# Shaping a minibinder against gamma-glutamylcyclotransferase

The surface covered on this gamma-glutamylcyclotransferase, from Schizophora flies, combines charged and polar loops with helices bearing isoleucine, leucine and threonine. A 92-residue minibinder lies across it, mainly through its third and fourth helices and C-terminal tail.

Target sequence: MASKFYYFGFGSNMLSKRIHIQNPGADRVGPGKLQDYRLDFYNNSEKWNGAPATIVPSKGDHVFGAIWEIDSCHLEDLDNQESVDRGVYTPITLPVMCITLQKYIQCRAYHLCQQPQTDIKCIPEQKIPSDRLPSETYLKTLVKGALETGIPDEYVNFLRAIKHNRNVVKTLETILELQDVKLVHTS

Starting binder: SIKARLAERLKEKVLEAAAQLKSDEARKTIDALDDLLAAIEDEDDTKASYIRFHRALHRLFAYVHEYGKGLAIYPEVLLNLGRVIFYVLPGS

Backbone model:
């Protein structure tokens, strides 16, 4: 049994200040690219006041995120943090291309148990339902985490341009130091 | 439990901050703290329990931010508020 495992975070856990609150031993390996998936949003998170991120199979699309190395004794803790037993997220193992190492790493990742049915890219921007929109604070967390991880600028700019619900979670914005993060759609 | 340990740590840091405030500011801050501690102890996993938690959290944060922002202990209060948020509320 391996003493450590790899975790692919494409949401708020791209940001070290966020992930280390609940996973202080997580060590960043670097940026990862997941092929044939798309980033999407669905449902509502009580802490973020907006839709949390998921990944959905989508041929030709890709998702960037952070690859973390975590001690195997914390695997159950990570599942609990993702509310696996409560049917919120489901773990999967996926081959993720580690950009800096130029090799595939088998990573544990999490996707929503209930996935969005329609690709958000196919919904006219003015008609996107509220349960498909991240909060402003959540999106700032993704952008800051992506910058910190060294994810390519093109993808960071894609994140900055995602439509959000304009909800600001002032406590988390302060705690995670998100004041200077710029988005395309401003409140 | 982890929630109980986090609640006690938050209480310790907020009380340390309150001791450095004017008496009326300290009272308001401690009252908001007591409401949040009660909400953390509520094991109920309902929409109503989350509304009570968010309301109490918002009040405590507002007082800590308004009255305590300049105190040396302020960053540590924020850290413990963050831990409470991430461990008490469900999801990623």
């Amino acid at each position: 049994m391996a003493s450590k495992f790899y975790y692919f975070g494409f949401g708020s856990n791209m940001l070290s200040k966020r992930i280390h609150i609940q996973n202080p031993g997580a060590d960043r390996v670097g940026p990862g690219k997941l092929q044939d998936y798309r980033l999407d949003f669905y449902n509502n998170s009580e802490k973020w006041n907006g839709a949390p991120a998921t990944i959905v199979p989508s041929k030709g699309d890709h998702v960037f995120g952070a690859i973390w190395e975590i001690d195997s004794c914390h695997l159950e803790d990570l599942d609990n943090q993702e509310s696996v037993d409560r049917g919120v997220y489901t773990p999967i193992t996926l081959p993720v291309m580690c950009i800096t190492l130029q090799k595939y790493i088998q990573c544990r990742a999490y996707h929503l148990c209930q996935q969005p049915q329609t690709d958000i890219k196919c919904i006219p921007e003015q008609k996107i339902p509220s349960d498909r929109l991240p909060s402003e604070t959540y999106l700032k967390t993704l952008v800051k985490g992506a910058l910190e991880t060294g994810i390519p600028d093109e993808y960071v700019n894609f994140l900055r341009a995602i439509k959000h619900n304009r909800n600001v979670v002032k406590t988390l914005e302060t705690i995670l130091e998100l004041q200077d993060v710029k988005l395309v759609h401003t409140s | 439990s982890i929630k109980a340990r986090l609640a006690e740590r938050l209480k310790e840091k907020v009380l340390e901050a309150a001791a450095q405030l004017k008496s009326d500011e300290a009272r308001k801050t401690i009252d908001a703290l007591d409401d949040l501690l009660a909400a953390i102890e509520d094991e109920d996993d309902t929409k109503a329990s989350y509304i009570r938690f968010h309301r109490a959290l918002h009040r405590l944060f507002a007082y800590v931010h308004e009255y305590g922002k300049g105190l040396a202990i302020y960053p540590e209060v924020l850290l413990n508020l963050g831990r409470v948020i991430f461990y008490v509320l469900p999801g990623s």

All structures here are predictions, and each effect is computed from the modelled interface rather than measured. Every round makes a change to the baseline, the best design so far.

## Helix 4 against the target helices

Round 1 makes F86V, which is predicted to be strongly deleterious. Binder Phe86 nestles among target Arg18, Ile21, Gln22, Lys47, Trp48 and Leu172. Valine yields no reliable binding pose, so its contacts cannot be compared, but it is probably too short to replace the ring.

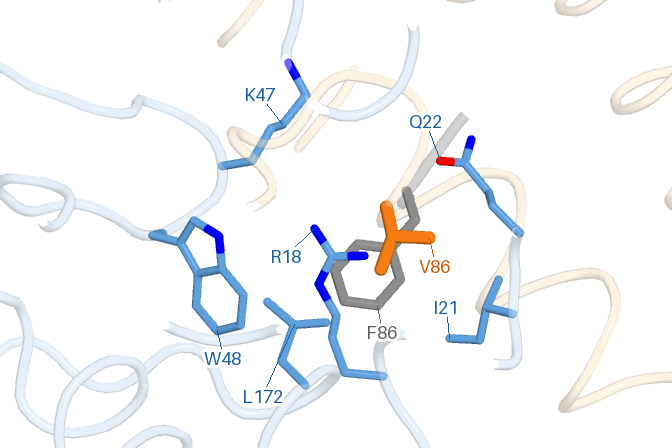
F86V, with the old side chain gray, the new one orange, and target residues including Arg18, Trp48 and Leu172 blue. The close-ups each come from a single predicted structure, whose polar contacts are dashed; the text follows the consensus of the predictions, so the two can differ.

Round 2 tries F86L, and the design ranks worse. Leucine preserves the backbone hydrogen bonds to target Gln22 and Lys47 but no longer packs against them or Trp48. Hydrophobicity alone seems insufficient without the ring's broad face.

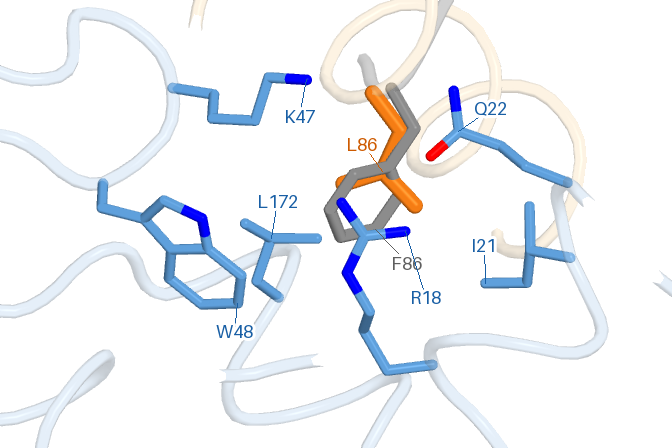
F86L among target Arg18, Ile21, Gln22, Lys47, Trp48 and Leu172.

With G82V in round 3, the modelled interface deteriorates sharply. Binder Gly82 only grazes target Ile21 and Ile175, whereas valine presses against both. Nearby contacts rearrange, and helix 3 loses links to target Glu46 and Lys170, suggesting that the added bulk shifts the binder.

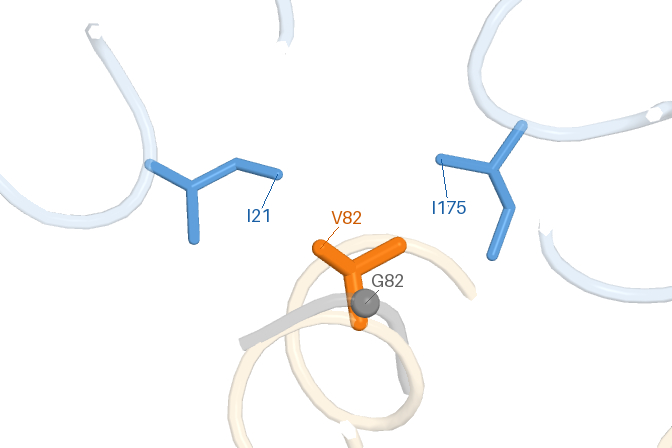
G82V beside target Ile21 and Ile175.

## Helix 3 and the binder's loops

Round 4 introduces Y50R, which is predicted to be beneficial. On helix 3, tyrosine rests against target Glu46, while arginine forms a salt bridge with it. Pairing opposite charges plausibly explains the gain, and Y50R joins the baseline.

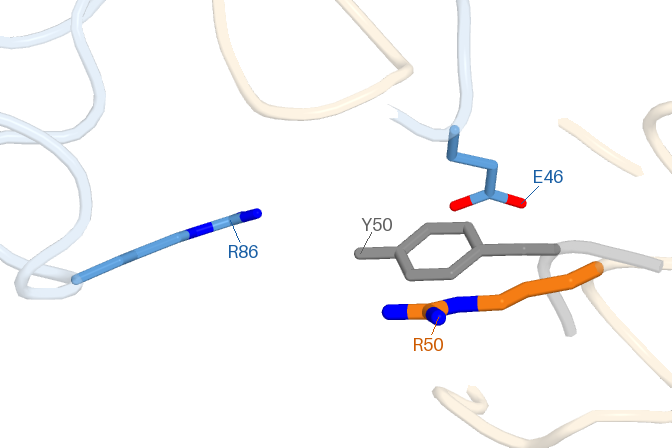
Y50R with target Glu46 and Arg86.

L89R, in round 5, ranks far worse. In the tail, binder Leu89 lies against target Glu46 and Lys47 and makes a backbone hydrogen bond to the latter. The arginine variant cannot be placed with confidence; lost nonpolar packing or repulsion from the lysine may be responsible.

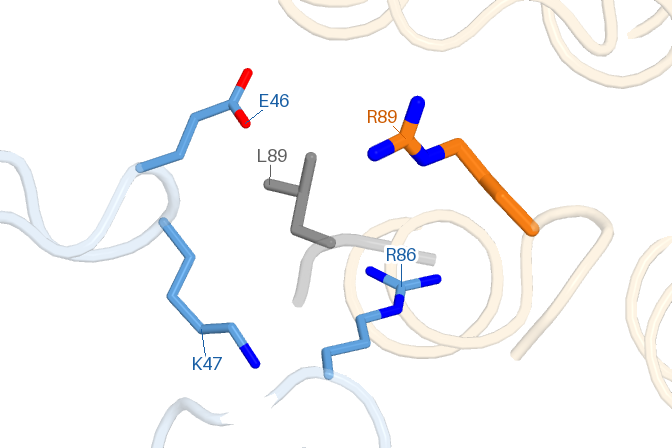
L89R laid onto the earlier design's pose, near target Glu46, Lys47 and Arg86.

Round 6 tests E43F, and the variant is predicted to bind more weakly. Neither side chain at this binder loop position touches the target consistently, and the contacts do not explain the decline.

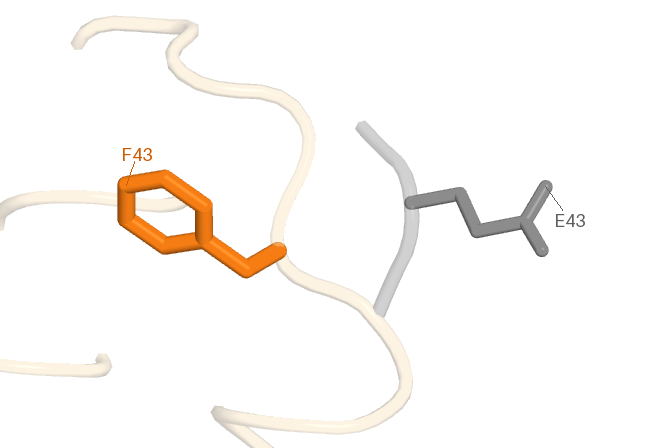
E43F, with the old binder laid onto the new pose and no target residue close enough to draw.

In round 7, S92H is predicted to be neutral. The binder's terminal residue gives up a backbone hydrogen bond to target Trp48, keeps its bond to Glu82, and adds packing against Glu82 and Tyr89. These differences may cancel, and serine stays.

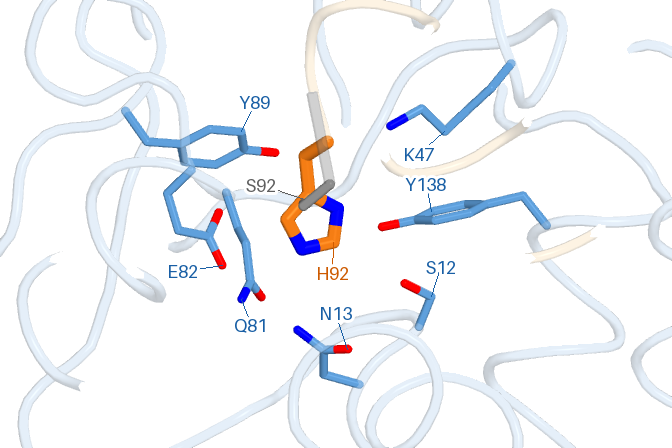
S92H near target residues including Glu82 and Tyr89.

Round 8 makes H54V, and the modelled interface improves. Valine on helix 3 retains histidine's packing against target Glu46 but drops the hydrogen bond. Elsewhere, binder Asp45 gains a salt bridge to target Arg86, binder Pro90 packs against that arginine, and binder His58 hydrogen-bonds to target Thr171. The smaller side chain may let the surrounding interface settle. The baseline now carries Y50R/H54V.

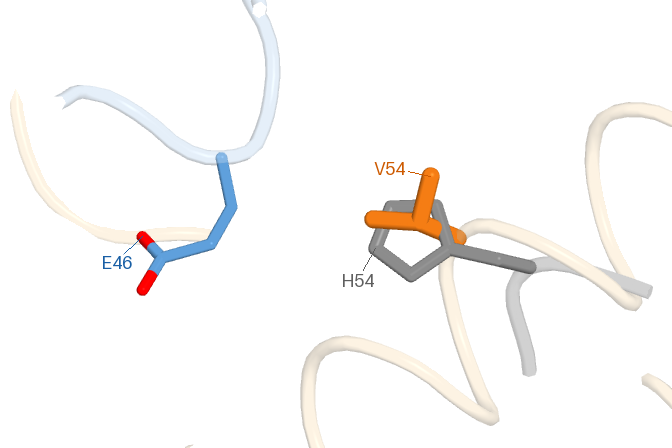
H54V beside target Glu46.

## Along helix 4 to the tail

Y87S, in round 9, leaves the ranking about the same. Binder Tyr87 leans on target Gln22, which serine hardly reaches, so that packing appears dispensable. The baseline keeps tyrosine.

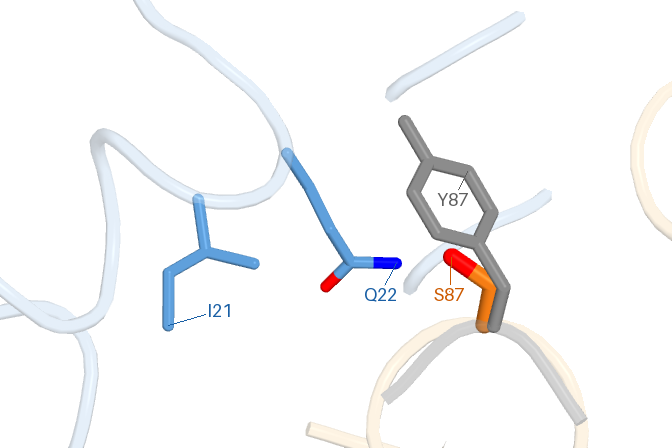
Y87S with target Ile21 and Gln22.

Round 10 tries L78A, and the design is predicted to bind much more weakly. Leu78 on binder helix 4 meets target Ile175, but alanine's methyl group only brushes it. Burying these hydrophobic side chains together probably helps hold the helix against the target.

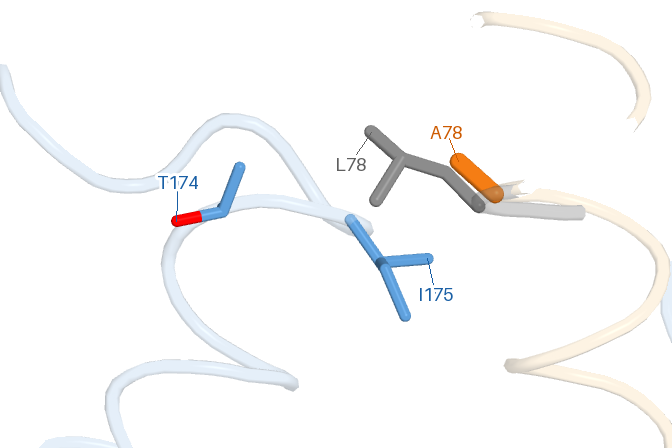
L78A beside target Thr174 and Ile175.

With S92N in round 11, the modelled interface is no better or worse. Asparagine keeps the tail's hydrogen bonds to target Ser12, Trp48 and Glu82 but loses the backbone bond to Arg18. A new backbone bond from binder Val88 to target Arg86 may compensate. The change is not kept.

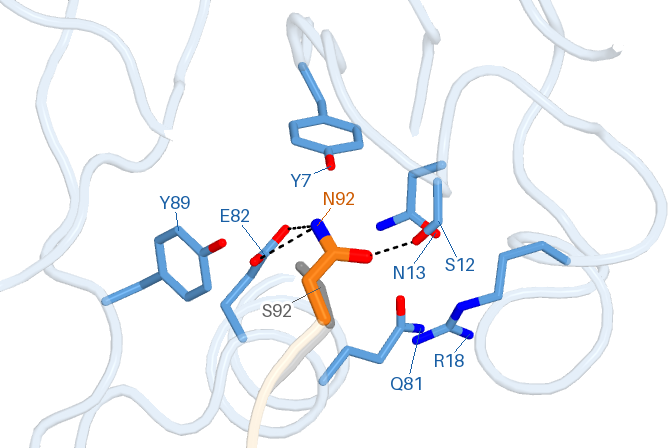
S92N near target residues including Ser12, Arg18 and Glu82.

Round 12 applies F86V to the Y50R/H54V baseline, where it ranks far worse. This time a pose is available: valine touches target Arg18, Ile21 and Gln22 but loses the ring's packing with Lys47, Trp48 and Leu172. This supports the idea that it underfills the site.

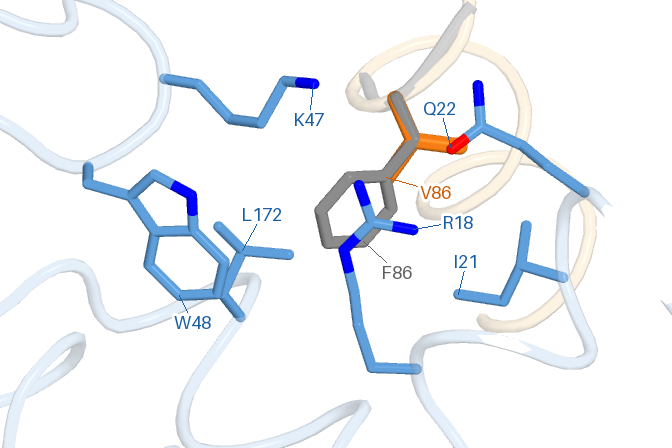
F86V among target Arg18, Ile21, Gln22, Lys47, Trp48 and Leu172.

Round 13 brings Y87W, predicted to be neutral. Packing against target Gln22 gives way to a backbone hydrogen bond with target Lys47. Since both serine and tryptophan are tolerated, size seems to matter little here, and tyrosine remains.

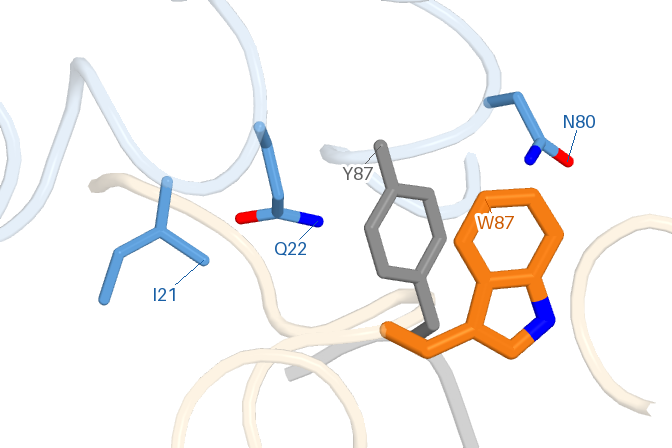
Y87W with target Ile21, Gln22 and Asn80.

## The loop before helix 3 and the binder's tip

D45L, in round 14, is predicted to be deleterious. Binder Asp45 forms a salt bridge with target Arg86, whereas uncharged leucine finds no lasting partner. Binder Val54 also loses touch with target Glu46, so the charge pair may steady this region.

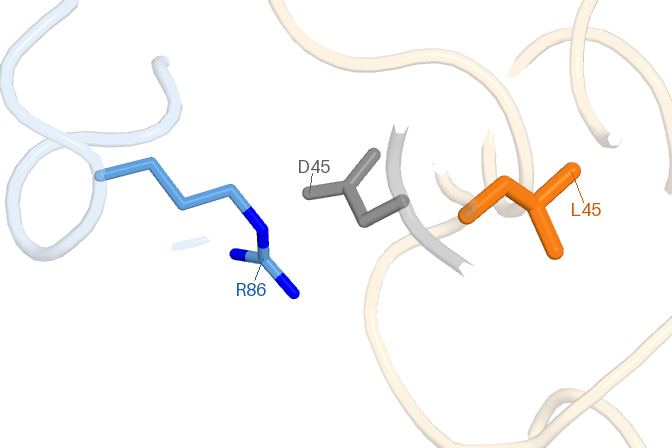
D45L beside target Arg86.

Round 15 makes S92Y, which ranks about level with the baseline. Serine's hydrogen bonds are exchanged for ring packing against target Ser45, Pro52, Val88, Tyr89 and Leu112, while neighbouring tail residues lose contacts with target Ser83 and Arg86. The trade appears even, and serine is retained.

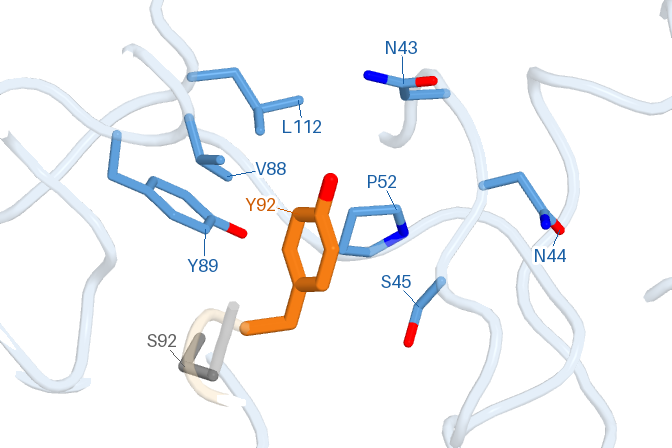
S92Y near target residues including Pro52, Val88, Tyr89 and Leu112.

## The contact faces of helices 3 and 4

Under F86Q in round 16, the modelled interface deteriorates greatly. Glutamine hydrogen-bonds to target Arg18 and Lys47 but lacks phenylalanine's packing with Trp48 and Leu172. Burying an amide costs its interactions with water, and the new bonds apparently cannot repay both that and the lost packing.

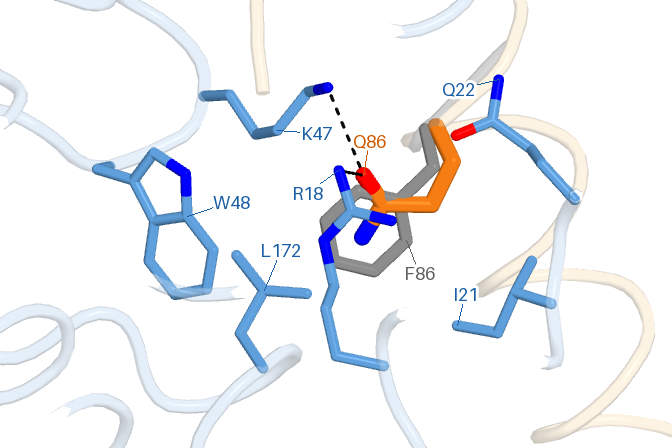
F86Q among target Arg18, Ile21, Gln22, Lys47, Trp48 and Leu172.

Round 17 tests H58W, and predicted binding is much weaker. His58 on binder helix 3 both packs against and hydrogen-bonds to target Thr171. Tryptophan only skims that residue and target Val169, perhaps because its larger ring cannot adopt the same fit.

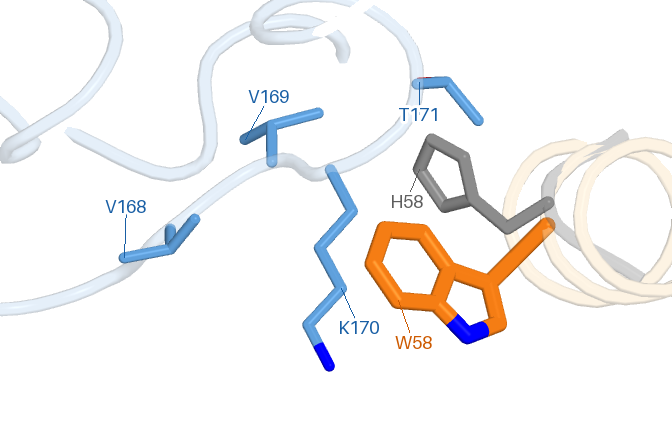
H58W beside target Val168, Val169, Lys170 and Thr171.

In round 18, F86L on the Y50R/H54V baseline is predicted to be strongly deleterious. Leucine again lacks packing with target Gln22, Lys47 and Trp48. It now also loses the backbone bond to Gln22, which may contribute to a larger penalty than in round 2.

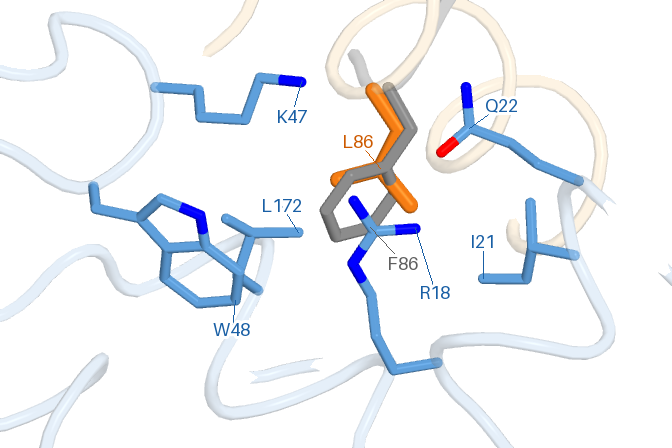
F86L among target Arg18, Ile21, Gln22, Lys47, Trp48 and Leu172.

## The interface as a whole

The best design carries Y50R/H54V. It ranks far better than the start, and its interface is predicted with confidence.

Final binder: SIKARLAERLKEKVLEAAAQLKSDEARKTIDALDDLLAAIEDEDDTKASRIRFVRALHRLFAYVHEYGKGLAIYPEVLLNLGRVIFYVLPGS

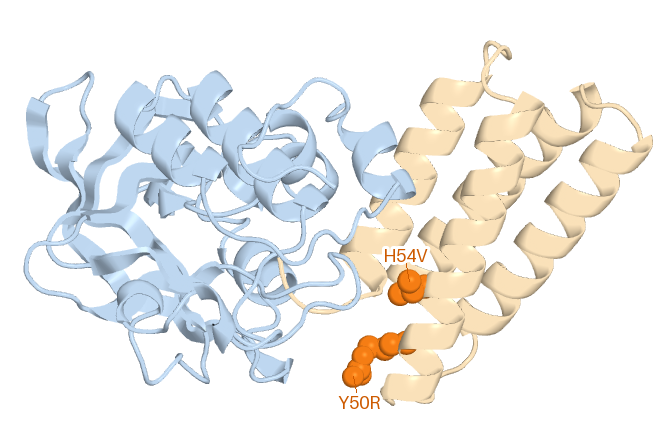
The final complex, with the target pale blue, the binder pale orange and the side chains that differ from the start as orange spheres.

The predictions favor a closely fitted, nonpolar face on binder helix 4: Phe86 reaching target Trp48 and Leu172, Leu78 against target Ile175, and Gly82 leaving room for a close approach. In the tail, they prefer leucine to arginine at position 89.

Around that core, they favor binder Arg50 paired with target Glu46, compact binder Val54 beside it, binder Asp45 paired with target Arg86, and binder His58 bonded to target Thr171. Binder positions 87 and 92 tolerate every replacement tried, without predicted gain. The changes to avoid in the binder, by these predictions, are aliphatic or polar replacements at 86, a shortened side chain at 78, added bulk at 82 or 58, and hydrophobic replacements for the acidic loop residues at 43 and 45.